# Substitutions at the interface of a nanobody and a fish CARD protein

A phenylalanine stands out on one helix of the target, a CARD domain-containing protein from Cypriniformes, with arginines and acidic side chains nearby. The binder modelled against this site is a nanobody (VHH).

Target sequence: ATVSLFTGAEFVEKHRTELISRVSLVEPIADDMKPLIGEEKYQMILNSGTRQAQMRALLDFLTTSKLKENLYQSLVKHERFLVEDLEDSE

Starting nanobody sequence: EVQLVESGGGLVQPGGSLRLSCAASGFKKHMGTMSWVRQAPGKGLEWVAVIGSSGRLTDYVDSVKGRFTISRDNAKKSLYLQMNSLRAEDTAVYYCARLKFYDSGYSPDSIDVRGQGTLVTVSS

Backbone model:
Amino acid sequence: ATVSLFTGAEFVEKHRTELISRVSLVEPIADDMKPLIGEEKYQMILNSGTRQAQMRALLDFLTTSKLKENLYQSLVKHERFLVEDLEDSE
Amino acid sequence: EVQLVESGGGLVQPGGSLRLSCAASGFKKHMGTMSWVRQAPGKGLEWVAVIGSSGRLTDYVDSVKGRFTISRDNAKKSLYLQMNSLRAEDTAVYYCARLKFYDSGYSPDSIDVRGQGTLVTVSS
């Protein structure tokens, strides 16, 4: 079998703009990421004014490919139709 | 510009079946995630079913599960709703729609584009 054409980290990097504008369930995703980014960053995300600002803050905290891969898994869980739509547009 | 045109509505007795169609035009590549929503007389819009861009993912409001089937044909840019075992409470204008947000409970407030609708009347 072939290796995957696209890693979750690459998905997150490629689709940053669409994720900021189109993710609606930011709080459940932030909840999934809280153990990895810590309470202070979690609160900074929740205290951002709009869901776009919240998603932008979350993405800005993801400094490693491993963190981005974890975000991808949370997106697959909470935003499966959006993930499919963006992967199909590749 | 994007246009959605529904057809296939009509008068049917309880227990009957109808198949709704939606023809899409003006999409440059993918239609994306699509939905059927309905509006019963005197009521607000209610989402009915949603289908992902490839057709692999579907979801339904509980009241229609097992009776309705959403499908799509991306080559024909068409969306369908097979409605079986129809009940009086299914009477509504049915719209095909593209959603702006996918996971907010598939709320009609998330509708990006919709058609003019097709009337389904279920009556004895």

Every structure and binding outcome here is predicted from a model of the interface, not measured. Numbering runs sequentially along each chain, without an antibody scheme.

At the start, binder T33 in CDR1, V50 and L57 in CDR2, and Y102 in CDR3 surround that phenylalanine, target F81. Binder S53 and S54 hydrogen-bond to target E84 and D88, while binder F101 rests against target R22, S24 and R51. Each candidate is made from, and compared with, the best design so far, called the template.

(1) R to Y at position 56, in CDR2, is predicted to impair binding. The arginine only grazes target E84, and the tyrosine variant cannot be placed reliably. Losing a positive charge beside an acidic residue may matter, but no dependable structure supports that inference.

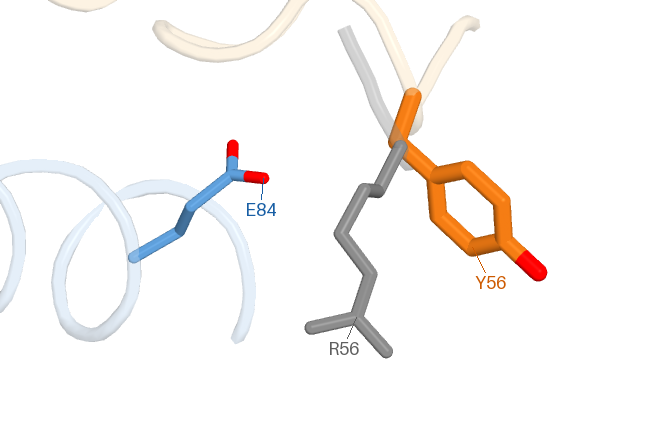
R to Y at position 56 near target E84, with the old side chain gray, the new one orange and target residues blue. In every panel, a dashed line is a polar contact in that particular model; some don't hold up in repeat predictions, and the text doesn't count them.

(2) Y to L at position 106, in CDR3, leaves computed binding about the same. The tyrosine lies at the fringe of target F81 and the leucine makes no consistent contact, suggesting that the ring contributes little. The starting design remains the template.

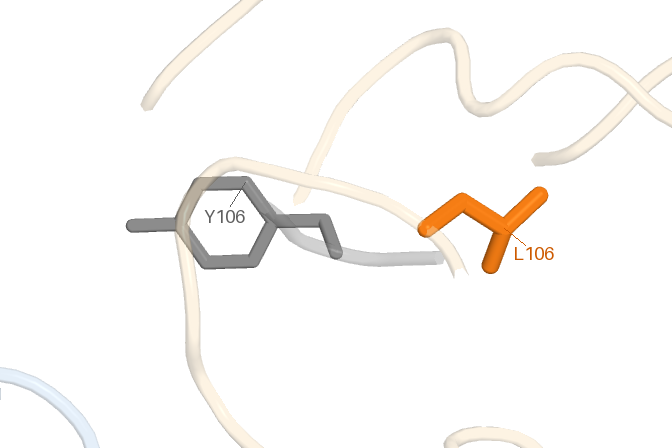
Y to L at position 106, with the old binder overlaid on the new pose and no target residue near enough to draw.

(3) With F to M at position 101, in CDR3, computed binding goes up. Methionine lies against target R22, S24 and R51, as phenylalanine does, and its flexible chain may settle more easily among them. The backbone of binder K100 gains a hydrogen bond to target R22, while binder D59 loses its salt bridge to target R80. This candidate becomes the template.

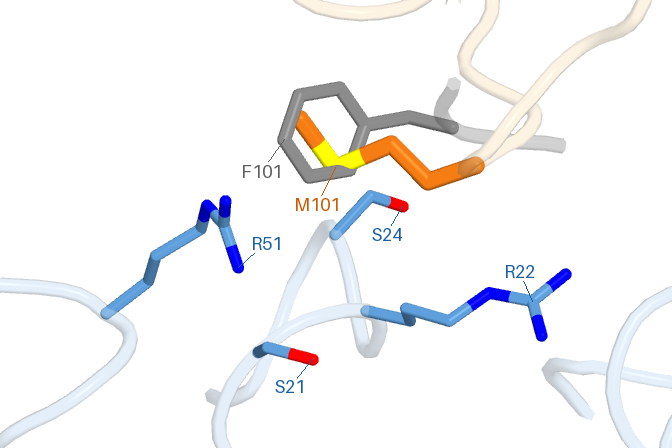
F to M at position 101, among target S21, R22, S24 and R51.

(4) K to H at position 100, in CDR3, lowers predicted affinity. Histidine keeps the backbone hydrogen bond to target R22 and adds packing against it, and the salt bridge from binder D59 to target R80 returns. These apparent gains do not explain the decline, and lysine stays.

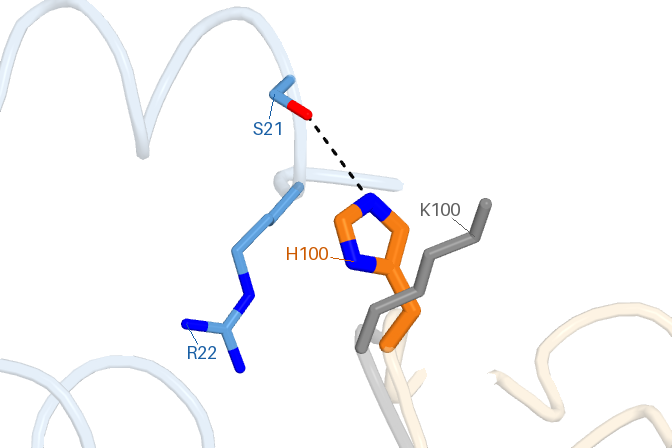
K to H at position 100, beside target S21 and R22.

(5) T to I at position 33, in CDR1, is predicted to improve binding greatly. Threonine touches target F81, whereas isoleucine reaches D85 as well. Binder H30 gains a hydrogen bond to D85 and binder S53 packs against it, although binder Y102 loses a backbone hydrogen bond to target S24. The larger, nonpolar side chain probably covers the F81 ring better and helps seat the neighbouring loops. The substitution joins M101 in the template.

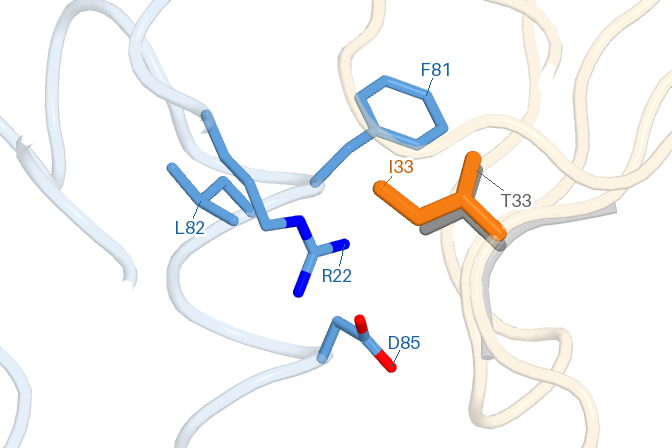
T to I at position 33, with target R22, F81, L82 and D85.

(6) After I to Y at position 33, computed binding goes down sharply. Isoleucine fits against target F81 and D85, but the tyrosine variant has no trustworthy bound arrangement. Its ring is plausibly too bulky for the space, and isoleucine is kept.

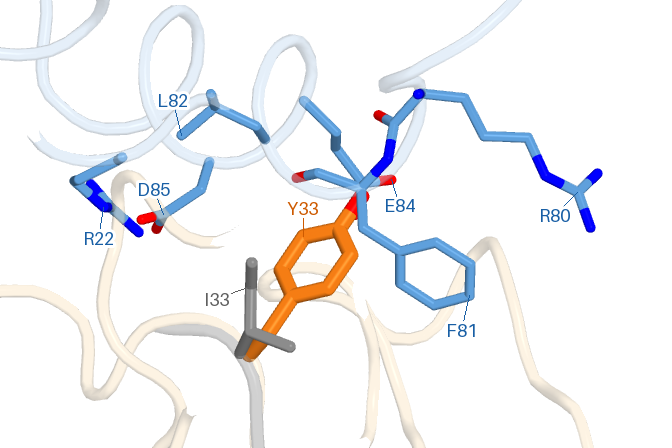
I to Y at position 33, overlaid on the earlier design's pose, with target R22, R80, F81, L82, E84 and D85.

(7) M to Y at position 101 leaves predicted affinity essentially unchanged. Tyrosine meets the same target residues, R22, S24 and R51. A ring is therefore acceptable here, and flexibility alone cannot explain methionine's advantage over phenylalanine; perhaps the hydroxyl suits these polar surroundings. The template retains methionine.

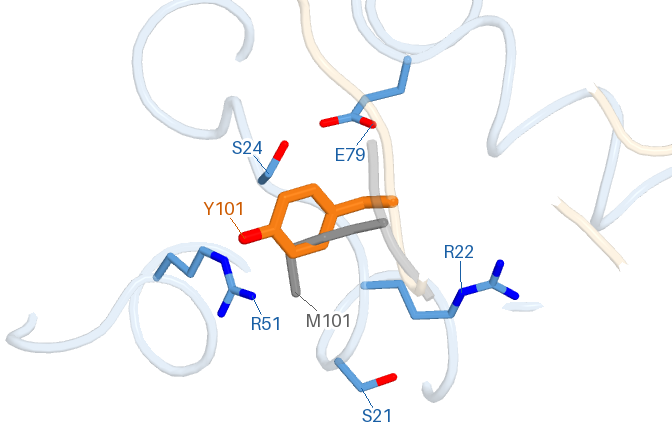
M to Y at position 101, among target S21, R22, S24, R51 and E79.

(8) With H to K at position 30, in CDR1, computed binding holds steady. Histidine hydrogen-bonds to target D85 and touches S89. Lysine forms a salt bridge with D85 and a hydrogen bond to its backbone, but gives up S89. The exchange appears even, and histidine stays.

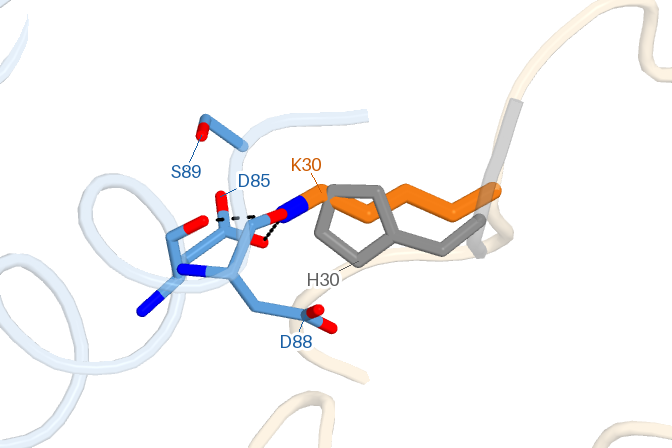
H to K at position 30, near target D85, D88 and S89.

(9) K to Y at position 100 is predicted to make little difference to binding. The backbone hydrogen bond to target R22 persists, while tyrosine packs against S21 and R22 and hydrogen-bonds to S21. As with histidine, extra contact here brings no computed benefit, so the template is unchanged.

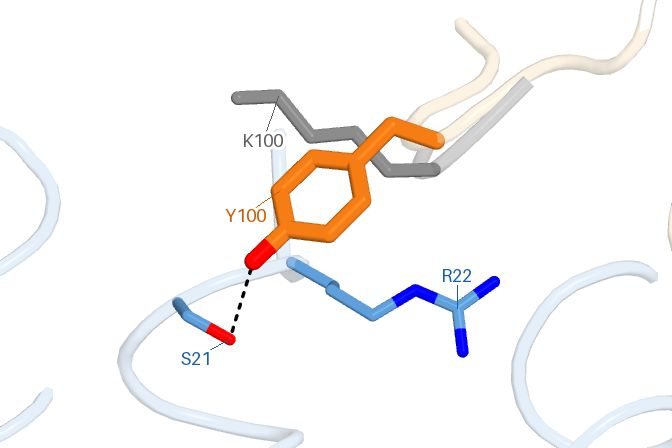
K to Y at position 100, beside target S21 and R22.

(10) For I to L at position 33, predicted affinity is much lower. Leucine still touches target F81 but no longer reaches D85. Because these side chains are isomers of similar hydrophobicity, the result points to shape: isoleucine branches next to the backbone, and leucine one carbon farther out.

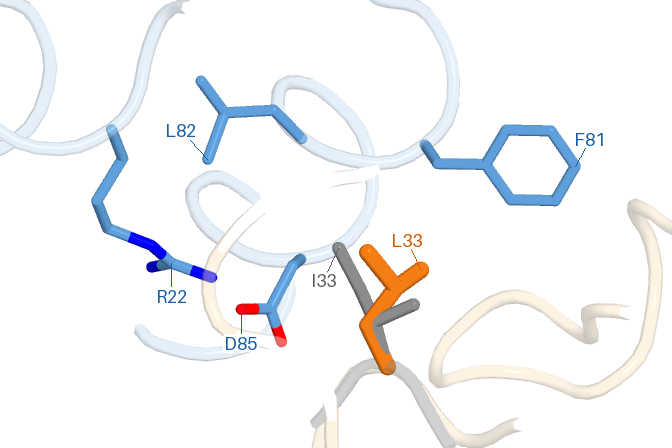
I to L at position 33, with target R22, F81, L82 and D85.

(11) L to F at position 57, in CDR2, makes computed binding go down. Both residues lie across target R80, F81 and E84, so the contacts offer no clear cause. The broad, rigid ring may fit this helical surface less comfortably than leucine, which is retained.

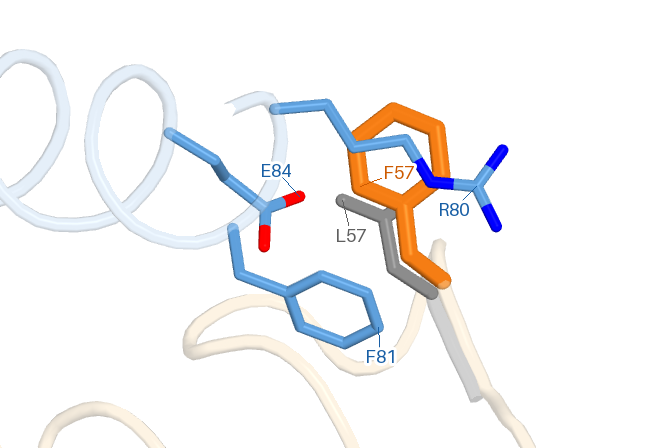
L to F at position 57, against target R80, F81 and E84.

(12) S to H at position 54, in CDR2, is predicted to impair binding. Histidine preserves the hydrogen bonding to target E84, extends it to D88 and packs against both. Its neighbour, binder S53, loses its hydrogen bond to D88 and trades packing against target D85 for a hydrogen bond. The larger residue may disturb an arrangement that suits the paired serines.

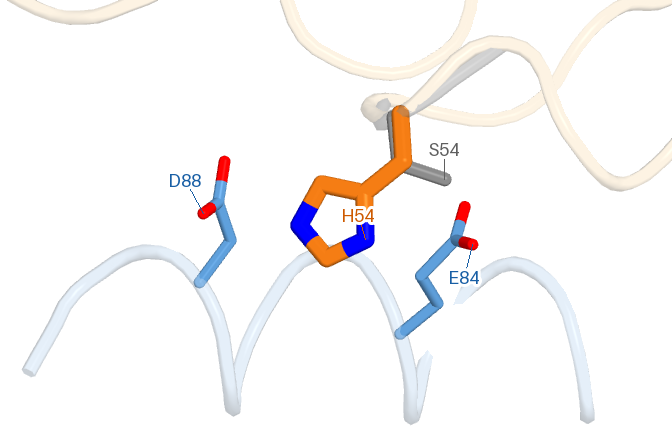
S to H at position 54, beside target E84 and D88.

(13) Y to N at position 102, in CDR3, gives a far lower predicted affinity. In the template the tyrosine rests against target F81, whereas the placement of the asparagine variant is uncertain. A short polar amide presumably cannot replace the packing between the aromatic rings.

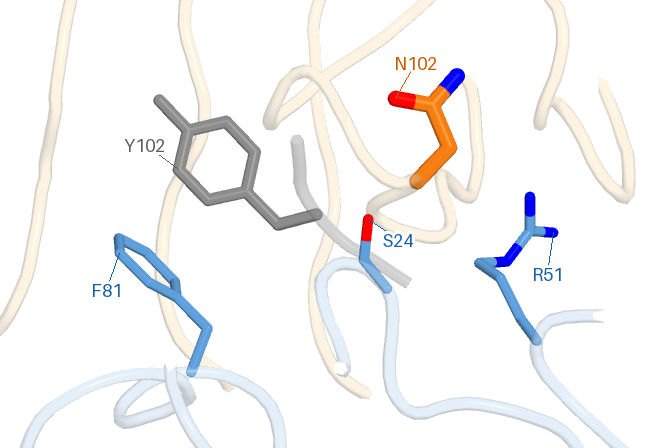
Y to N at position 102, overlaid on the earlier design's pose, with target S24, R51 and F81.

(14) With I to V at position 33, computed binding goes down steeply. Valine still contacts target F81 and D85, and binder D59 regains its salt bridge to target R80, so the contacts alone do not account for the loss. Valine has isoleucine's branching but one carbon fewer. Taken with the other variants, this suggests that both length and branching matter.

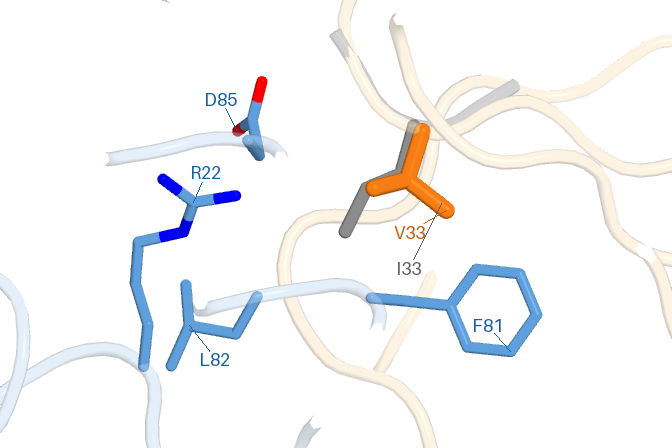
I to V at position 33, with target R22, F81, L82 and D85.

(15) Predicted affinity is lower for T to Y at position 58, in CDR2. Threonine only brushes target R80 and F81, and tyrosine keeps just a marginal contact with F81. The ring finds no substantial packing, but such faint contacts leave the decline unexplained. Threonine stays.

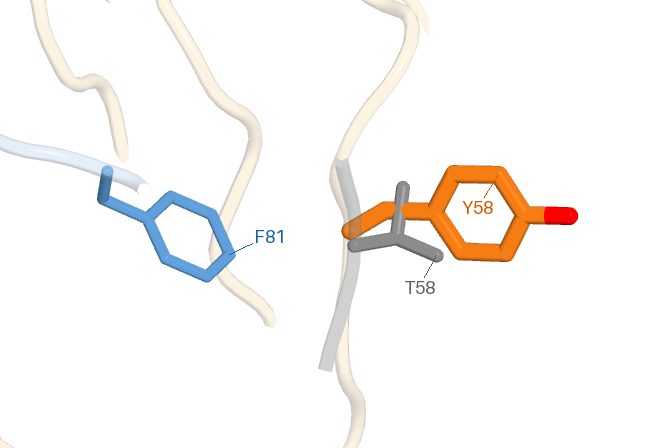
T to Y at position 58, near target F81.

(16) L to D at position 57 is predicted to impair binding severely. Aspartate keeps contact with target F81, loses the packing against R80 and E84, and brings its negative charge close to E84. Binder S54 also loses its backbone hydrogen bond to that glutamate. Repulsion and reduced nonpolar surface probably both contribute.

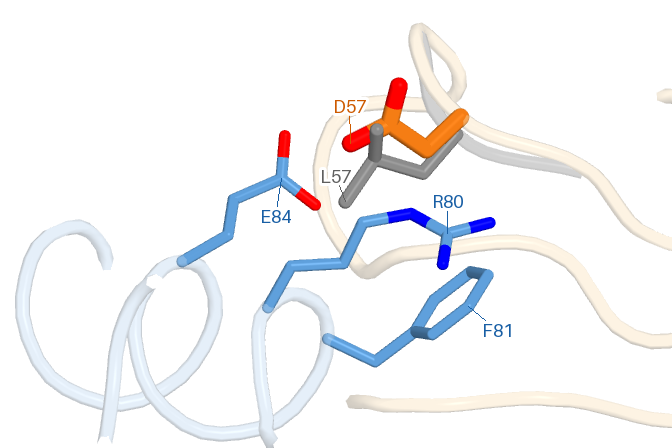
L to D at position 57, with target R80, F81 and E84.

(17) After G to A at position 52, in CDR2, computed binding goes down. Glycine scarcely meets target F81 and E84, while alanine packs against F81. However, binder S53 loses its hydrogen bond to target D88, and binder L57 its contact with E84. Even a methyl group seems enough to shift this loop, and glycine is kept.

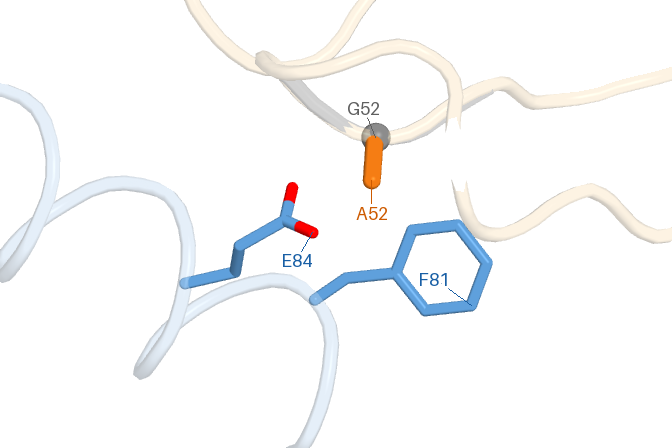
G to A at position 52, near target F81 and E84.

The best design overall is candidate 5, which carries F to M at position 101 and T to I at position 33. Its predicted affinity is much higher than that of the starting nanobody, although its interface is modelled with only moderate confidence.

Final nanobody sequence: EVQLVESGGGLVQPGGSLRLSCAASGFKKHMGIMSWVRQAPGKGLEWVAVIGSSGRLTDYVDSVKGRFTISRDNAKKSLYLQMNSLRAEDTAVYYCARLKMYDSGYSPDSIDVRGQGTLVTVSS

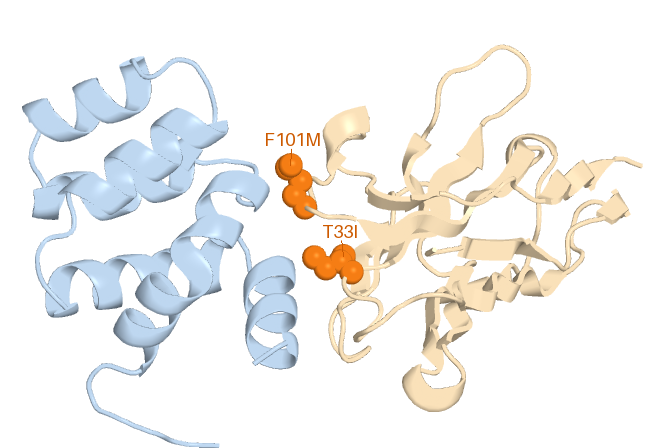
The whole final complex, with the target pale blue, the binder pale orange and side chains that differ from the start as orange spheres.

The predictions favor a binder that surrounds target F81 with closely fitted hydrophobic side chains: isoleucine at 33, leucine at 57 and tyrosine at 102, alongside the untested V50. Position 33 is especially selective, since threonine, valine, leucine and tyrosine all fall far short. Against target R22, S24 and R51, binder position 101 does better with methionine than phenylalanine, and tyrosine serves about as well as methionine.

Along the target's acidic E84, D85 and D88, the predictions favor a compact CDR2, with glycine at 52 and hydrogen-bonding serines at 53 and 54. They also favor keeping binder R56, which forms a salt bridge with E84 in the final model, while either histidine or lysine at position 30 can engage D85. They argue against a negative charge or phenylalanine at 57, a short amide at 102, histidine at 100, and added bulk at 52, 54 or 58. On this surface, extra contacts alone are a poor guide to predicted binding, and the fit around F81 appears to matter most.